The target is a MazF family transcriptional regulator from Acidiferrobacter sp. SPIII_3: MGAPAVGAVVLIPFPFSDLSGTKKRPALVLADVGRGDWVCAQITSNPYGDPVAVTLTEGDCVGGSLARTSYIRPGKLFTAHETLFVRVAASVREAILARVRHAVMALVQTGRLPVS

The starting binder is a nanobody (VHH) of 121 residues: QVQLQESGGGLVQAGGSLRLSCAASRSIDDLYSMNWYRQPPGMQRELVATIYREGSIKYADSVKGRFTISRDRARNTVYLQMNSLKPEDTGVYYCNAVEMGPGGLSSFSYWGQGTQVTVSS

Structure prediction before any mutation:
């Protein structure tokens, strides 16, 4: 298996509480934090009114695609070990990655959501 | 918490074989994956082999066909059989265990202290 790259859209297992098997969800890889761990942002199919969500459409990906319009959530960060990455589904274009980075940095720097 | 203890490292000539062991302090059936990493001199750790809870296995391209990961569930132990060793395989080999975090989005990693493997030409 190859190492993930920043900007990759990876599939991560997501267990259900209802006794079924594991479902997979996409996530955006943002930073290598060493020893196989990566900071990631959640990707969802519904933005739920998130004012900082970054829309991800078919044209925003290379090396693959997502089945539908999706939303990267800069406020939903988590750390995942690389062995949780089932596969790389696509990579985002630099413009998308720059928008997500900017949103993450603004949230951490100011400690609050932007006023719209 | 999972404690991991590696053993089986040593000095071996190129072309030789070694078998590494990693004993875990609790049931490996509860862990998402068990992994071997190696750190060559002056380089960063790299993933070498993975065995997942359900039994699937992945290898780094540089070791495919030469290394075999396996486990003994009754002994909570994971093995790395290393054949056809090359000087490039020299490094500290680390056992790593990964546990799924709540909700399946995060994970926790546990590491052993490492065992030295040296392959002379």
């Amino acid at each position: 298996m190859g190492a993930p790259a920043v900007g990759a859209v990876v599939l991560i297992p997501f267990p259900f509480s209802d006794l079924s098997g594991t479902k997979k969800r996409p996530a955006l890889v943002l930073a290598d934090v060493g020893r196989g761990d990566w900071v990631c942002a959640q990707i969802t199919s519904n933005p739920y009114g998130d004012p900082v969500a970054v829309t991800l459409t078919e044209g925003d990906c290379v090396g693959g695609s997502l089945a539908r319009t999706s939303y990267i959530r800069p406020g939903k960060l988590f750390t995942a070990h690389e062995t949780l990455f089932v596969r790389v589904a696509a990579s985002v274009r630099e413009a998308i990655l720059a928008r997500v980075r900017h949103a993450v940095m603004a949230l951490v720097q100011t400690g609050r959501l932007p006023v719209s | 918490q999972v404690q991991l203890q590696e053993s089986g490292g040593g000095l071996v000539q190129a072309g030789g074989s070694l078998r590494l062991s990693c004993a875990a302090s609790r049931s490996i059936d509860d862990l998402y994956s068990m992994n071997w990493y190696r750190q060559p001199p002056g380089m960063q750790r790299e993933l070498v082999a993975t065995i997942y809870r359900e039994g699937s296995i992945k290898y780094a391209d540089s070791v495919k066909g030469r290394f075999t990961i396996s486990r003994d569930r009754a002994r909570n132990t994971v093995y790395l059989q290393m054949n056809s060793l090359k000087p490039e395989d020299t490094g500290v080999y680390y056992c790593n265990a990964v546990e799924m975090g709540p909700g399946g989005l995060s994970s926790f990693s546990y590491w052993g202290q490492g065992t030295q493997v040296t392959v002379s030409s």

Numbering runs sequentially along each chain, with no antibody scheme. All structures and effects on binding here are computational predictions that only experiments could confirm.

The site centres on the target's strand F78 to H81 and the helical residues E82, T83 and L84 that follow it. Nearby are its hydrophobic P13, F14 and P15, its charged R35 and D37, and its N-terminal M1. In the starting model, binder Y37, N96, V98 and S107 surround target H81, while binder S33, T50 and Y52 meet target T83. Each variant is compared with the baseline, the best design up to that point.

## Variant 1: N35R and K58Q

Binder N35, in CDR1, only grazes target H81 and T83. K58, in CDR2, rests against target M1 and hydrogen bonds to the backbone of V86. With arginine and glutamine in their places, the variant ranks lower.

It has no reliable pose from which to read contacts. A long arginine may crowd the centre of the site, or glutamine may fail to reach the lysine's partners, but the two effects cannot be separated here.

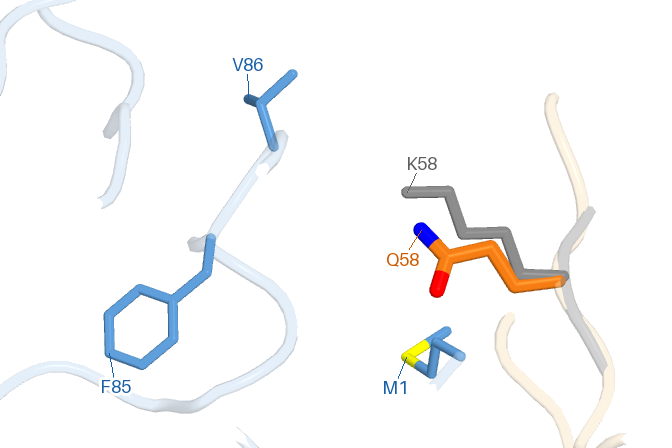
K58Q, laid onto the earlier design's pose, with the old side chain in gray, the new one in orange and target M1, F85 and V86 in blue. In every panel, a dashed line is a polar contact in that particular model; a bond that most other predictions lack is treated as absent in the text.

## Variant 2: S109H

Histidine replaces the CDR3 serine that lightly touches target D37 and H81. This comes out behind in the prediction, and the binder's placement becomes uncertain. An imidazole ring may need more room than those two target residues leave.

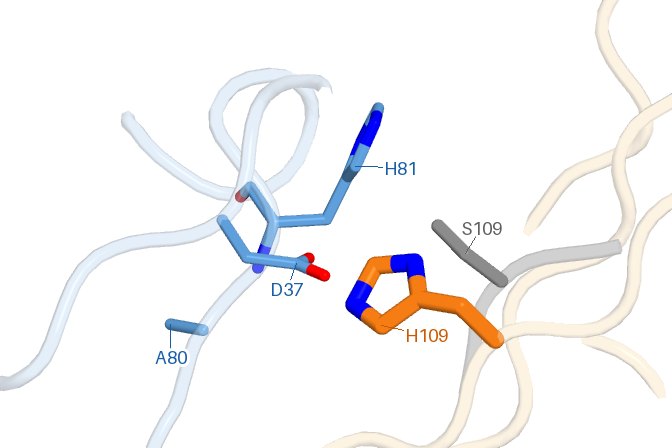
S109H beside target D37, A80 and H81.

## Variant 3: K58L

Binder K58, which contacts target M1 and the V86 backbone, now changes alone, to leucine. The variant ranks lower, without a dependable pose. Leucine could in principle sit against a methionine, but its side chain cannot donate a hydrogen bond, so the loss of lysine's reach and polar tip is a plausible cause.

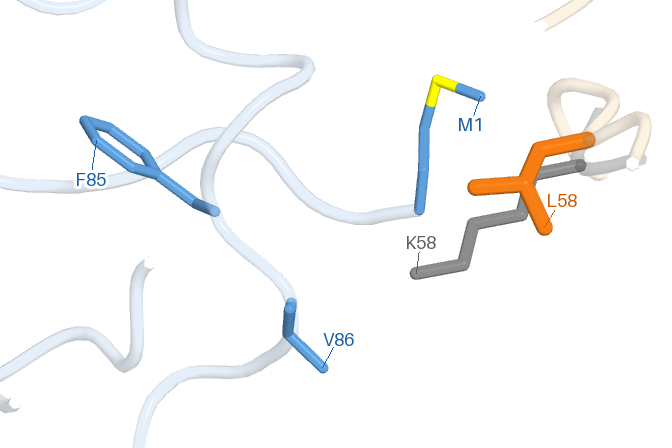
K58L with target M1, F85 and V86.

## Variant 4: T50S and G103T

T50S removes a methyl group from a CDR2 residue lying against target T83. G103T adds a side chain where CDR3 brushes target F14 and P15. The pair ranks about level with the baseline and is not kept.

Binder S50 makes only glancing contact with target M1 and T83, and T103 finds no lasting partner. Either these small losses matter little or the mutations offset each other.

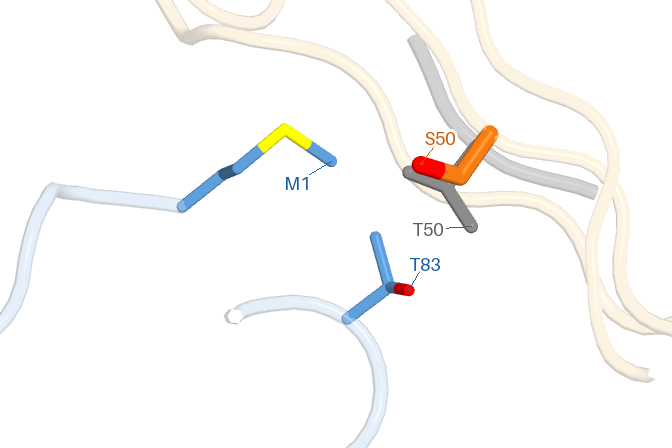
T50S near target M1 and T83.

## Variant 5: K58M and S107L

Methionine replaces binder K58 beside target M1 and V86, and leucine replaces S107 in CDR3. That serine pairs backbone to backbone with target T79, hydrogen bonds to the H81 backbone and lies against L84. The prediction puts the variant behind.

No trustworthy pose emerges. Leucine lacks the serine hydroxyl and adds bulk where the two backbones approach closely, which could disrupt their pairing. However, a mutation at position 58 has already been costly on its own, so either change may be responsible.

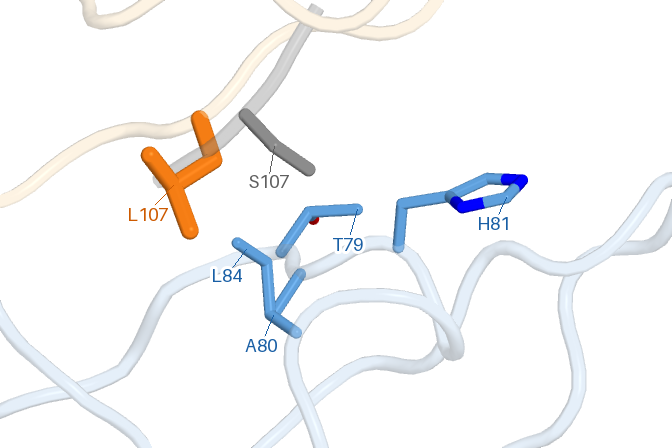
S107L among target T79, A80, H81 and L84.

## Variant 6: Y59D

Binder Y59, whose backbone hydrogen bonds to that of target M1, becomes aspartate. The ranking is essentially unchanged, and the baseline stays.

D59 only skims target M1, and elsewhere binder L105 loses its packing against target F14. The contacts do not explain why these losses go unpenalized, though the bond to the target's terminus may simply contribute little.

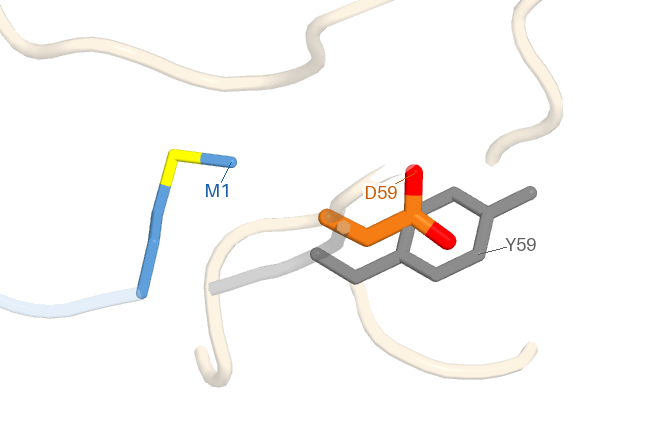
Y59D next to target M1.

## Variant 7: N96Y

At the base of CDR3, N96 hydrogen bonds to target H81. With tyrosine there, the variant ranks lower and cannot be placed with confidence. Several binder side chains already enclose that histidine, so a large ring probably has trouble fitting while preserving the bond.

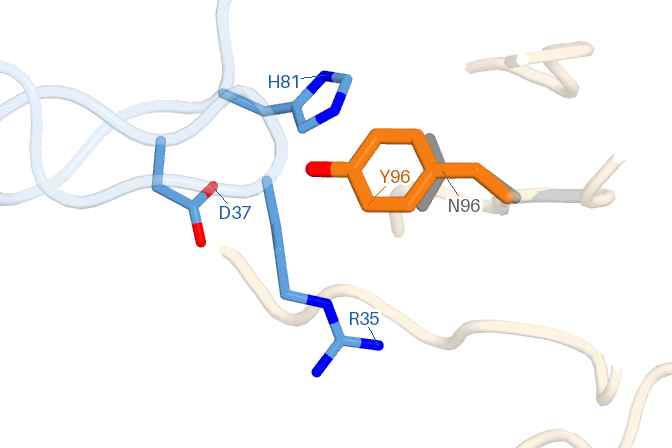
N96Y, overlaid on the earlier design's pose, with target R35, D37 and H81.

## Variant 8: S109N

Binder S109, in marginal contact with target D37 and H81, this time becomes asparagine. It comes out behind the baseline, with no well-defined pose. Asparagine and histidine can both form hydrogen bonds, which suggests that polarity is not enough and that serine's small size or geometry matters.

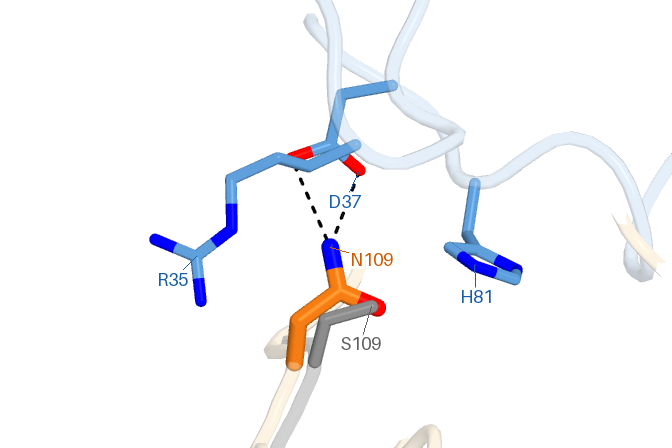
S109N with target R35, D37 and H81.

## Variant 9: N96I

Isoleucine takes the place of binder N96, the hydrogen-bond partner of target H81. The result is a lower ranking and an unresolved binding mode. Isoleucine is much nearer asparagine in size than tyrosine is, so bulk alone is unlikely to explain both results. The common loss is the amide and its bond to the histidine.

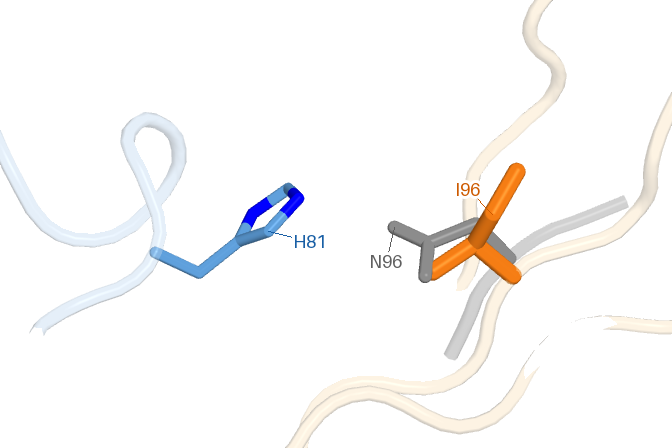
N96I beside target H81.

## Variant 10: L105P

In CDR3, L105 leans on target F14, and here it becomes proline. The variant comes out ahead in the prediction, and L105P enters the baseline.

P105 keeps the contact with target F14 and adds one with F78. Proline's compact ring often sits well against aromatic faces, and its restricted backbone may also help hold the loop in a suitable shape.

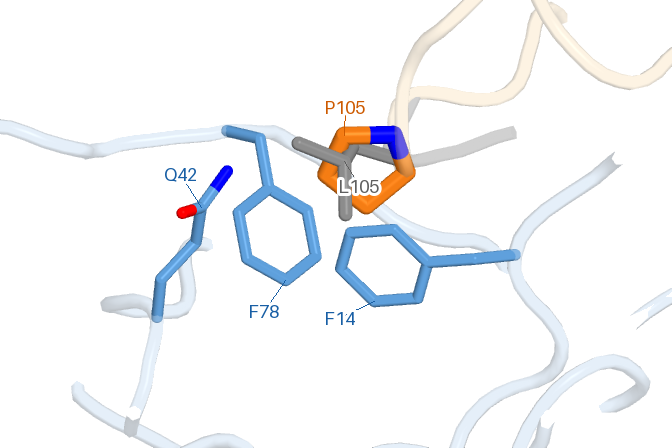
L105P with target F14, Q42 and F78.

## Variant 11: Y59G and S107R

In this baseline, binder Y59 only brushes target M1, while S107 retains its bonds to the target's T79 and H81 backbones and its contact with L84. Changed to glycine and arginine respectively, they give a variant that ranks far lower.

The pose is too uncertain to interpret. As with leucine, a large side chain at 107 could force the paired backbones apart, while glycine at 59 could loosen the binder's own structure. I suspect the arginine, since aspartate is tolerated at 59, but neither mutation is tested alone.

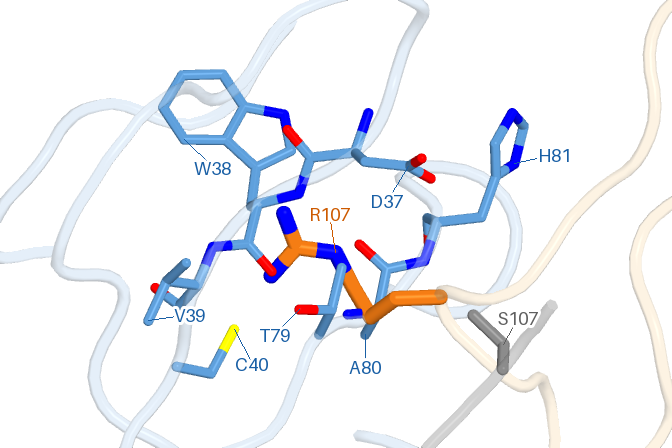
S107R, superposed on the earlier design's pose, with target D37 to C40 and T79 to H81.

## Variant 12: M100L and S106G

Both mutations lie in CDR3, where M100 rests on target P15 and S106 grazes target F78 and T79. With leucine and glycine, the variant ranks higher, and both are carried forward.

L100 now sits against target L84, and G106 lightly touches target F78, T79, A80 and L84. The branched leucine may fit this hydrophobic patch better, and glycine may let the loop settle closer beside binder P105. The gain belongs to the pair, as their shares are unknown.

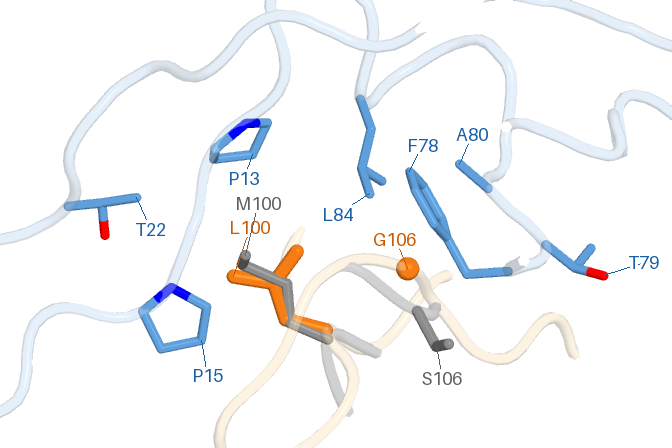
M100L and S106G with target residues including P13, P15, F78, T79 and L84.

## Variant 13: G101V

Valine replaces G101, a CDR3 residue in faint contact with target P15. The prediction places this variant ahead, making it the baseline.

V101 touches target P15 just as faintly, so the contacts do not account for the gain. A β-branched residue in place of glycine may narrow the range of loop conformations, but that is conjecture.

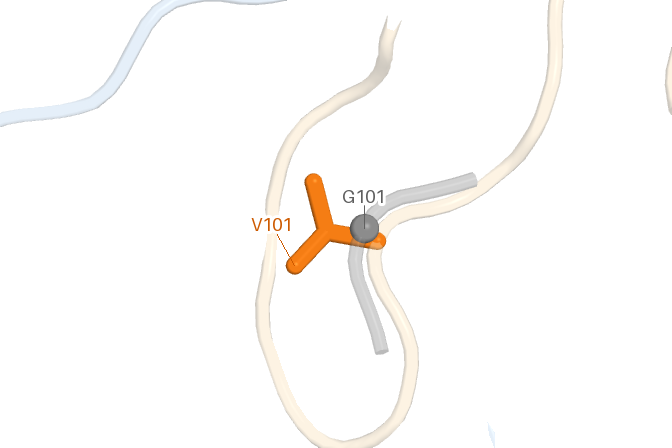
G101V, with no target residue close enough to be drawn.

## Variant 14: E54D and I57L

These are conservative mutations at two CDR2 positions that have no persistent contact with the target. Together they rank about the same as the baseline, and neither is retained.

D54 and L57 also stay clear of the target. Binder K58 regains its packing against target M1, which the baseline has lost along the way, with no evident benefit.

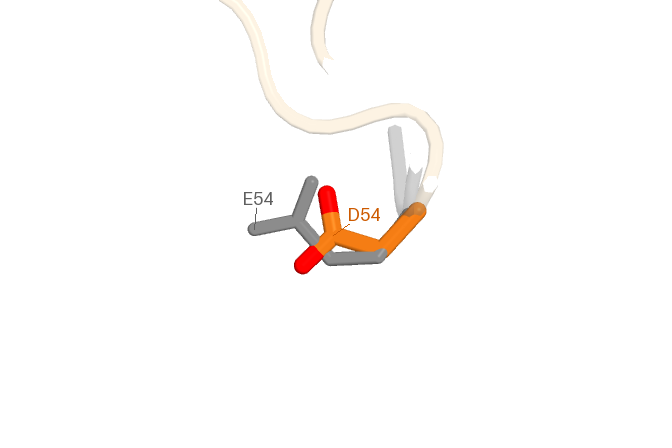
E54D, with no target residue within drawing range.

## Variant 15: E54D

Binder E54, which has no steady target partner, is now shortened to aspartate alone. The prediction is again about level, leaving the baseline in place. D54 keeps the charge and stays off the interface, and this result suggests that I57L is close to neutral too.

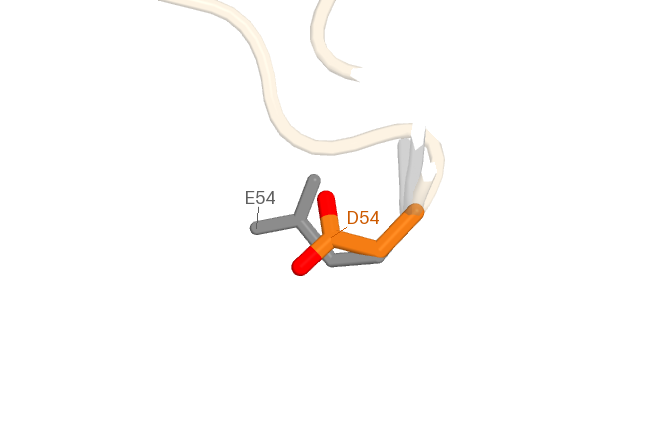
E54D as a single mutation, with no target residue near enough to show.

## Variant 16: R53D

This mutation reverses the charge of R53, a CDR2 residue with no regular target contact. The variant comes out neither ahead nor behind and is not adopted.

D53 does not engage the target either, although binder K58 again settles against target M1. Charge at position 53 appears to matter little, presumably because it lies outside the contact surface.

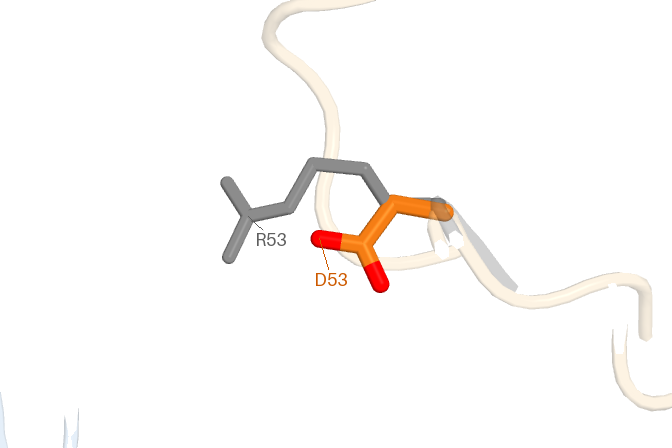
R53D, without any target residue close enough to appear.

## Variant 17: D30E

In CDR1, D30 makes no sustained contact with the target, and glutamate lengthens it by one methylene. The ranking holds roughly steady, so the baseline is unchanged. E30 still finds no partner, as one might expect of a conservative change away from the interface.

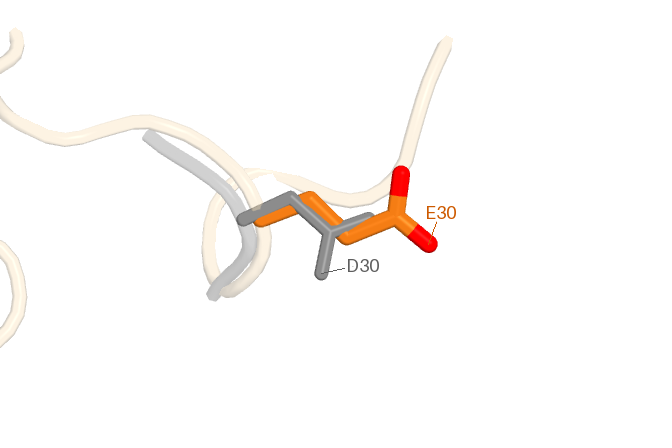
D30E, with no target residue near enough to draw.

## The resulting design

The best design carries M100L, G101V, L105P and S106G: QVQLQESGGGLVQAGGSLRLSCAASRSIDDLYSMNWYRQPPGMQRELVATIYREGSIKYADSVKGRFTISRDRARNTVYLQMNSLKPEDTGVYYCNAVELVPGGPGSFSYWGQGTQVTVSS

It ranks far higher than the starting nanobody, and its interface is predicted with confidence. All four mutations lie in CDR3. In this model, binder L100 nestles against target P13, P15 and L84, binder P105 meets target F14, Q42 and F78, and the unchanged S109 hydrogen bonds to target D37.

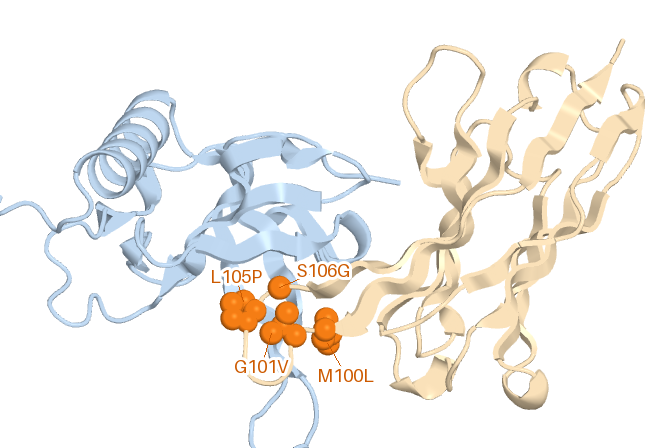
The whole final complex, with the target in pale blue, the binder in pale orange and the side chains that differ from the start as orange spheres.

## What this target wants from a binder

The predictions favor small, precisely placed polar residues around target H81: asparagine at binder position 96, serine at 109 and probably serine at 107, although that position is only changed alongside another. Larger or nonpolar replacements at these sites are best avoided. The modelled interface also rests on binder Y37 bonding to target H81 and E82, and S33 and Y52 bonding to target T83. Binder Y32, L47, V98 and W111 supply packing around them. None of these supporting residues is tested by mutation, nor is binder R45, which remains close to the like charge of target R35.

Over the target's hydrophobic P13, F14, P15, F78 and L84, the predictions favor a CDR3 with compact nonpolar side chains: proline at 105, valine at 101, and leucine at 100 together with glycine at 106. Loop shape may count here as well as direct contact. Lysine remains the safer choice at binder position 58, though its starting contacts do not persist in the final model. The mutations tried at 30, 50, 53, 54, 57 and 103, like aspartate at 59, bring no predicted gain in binding.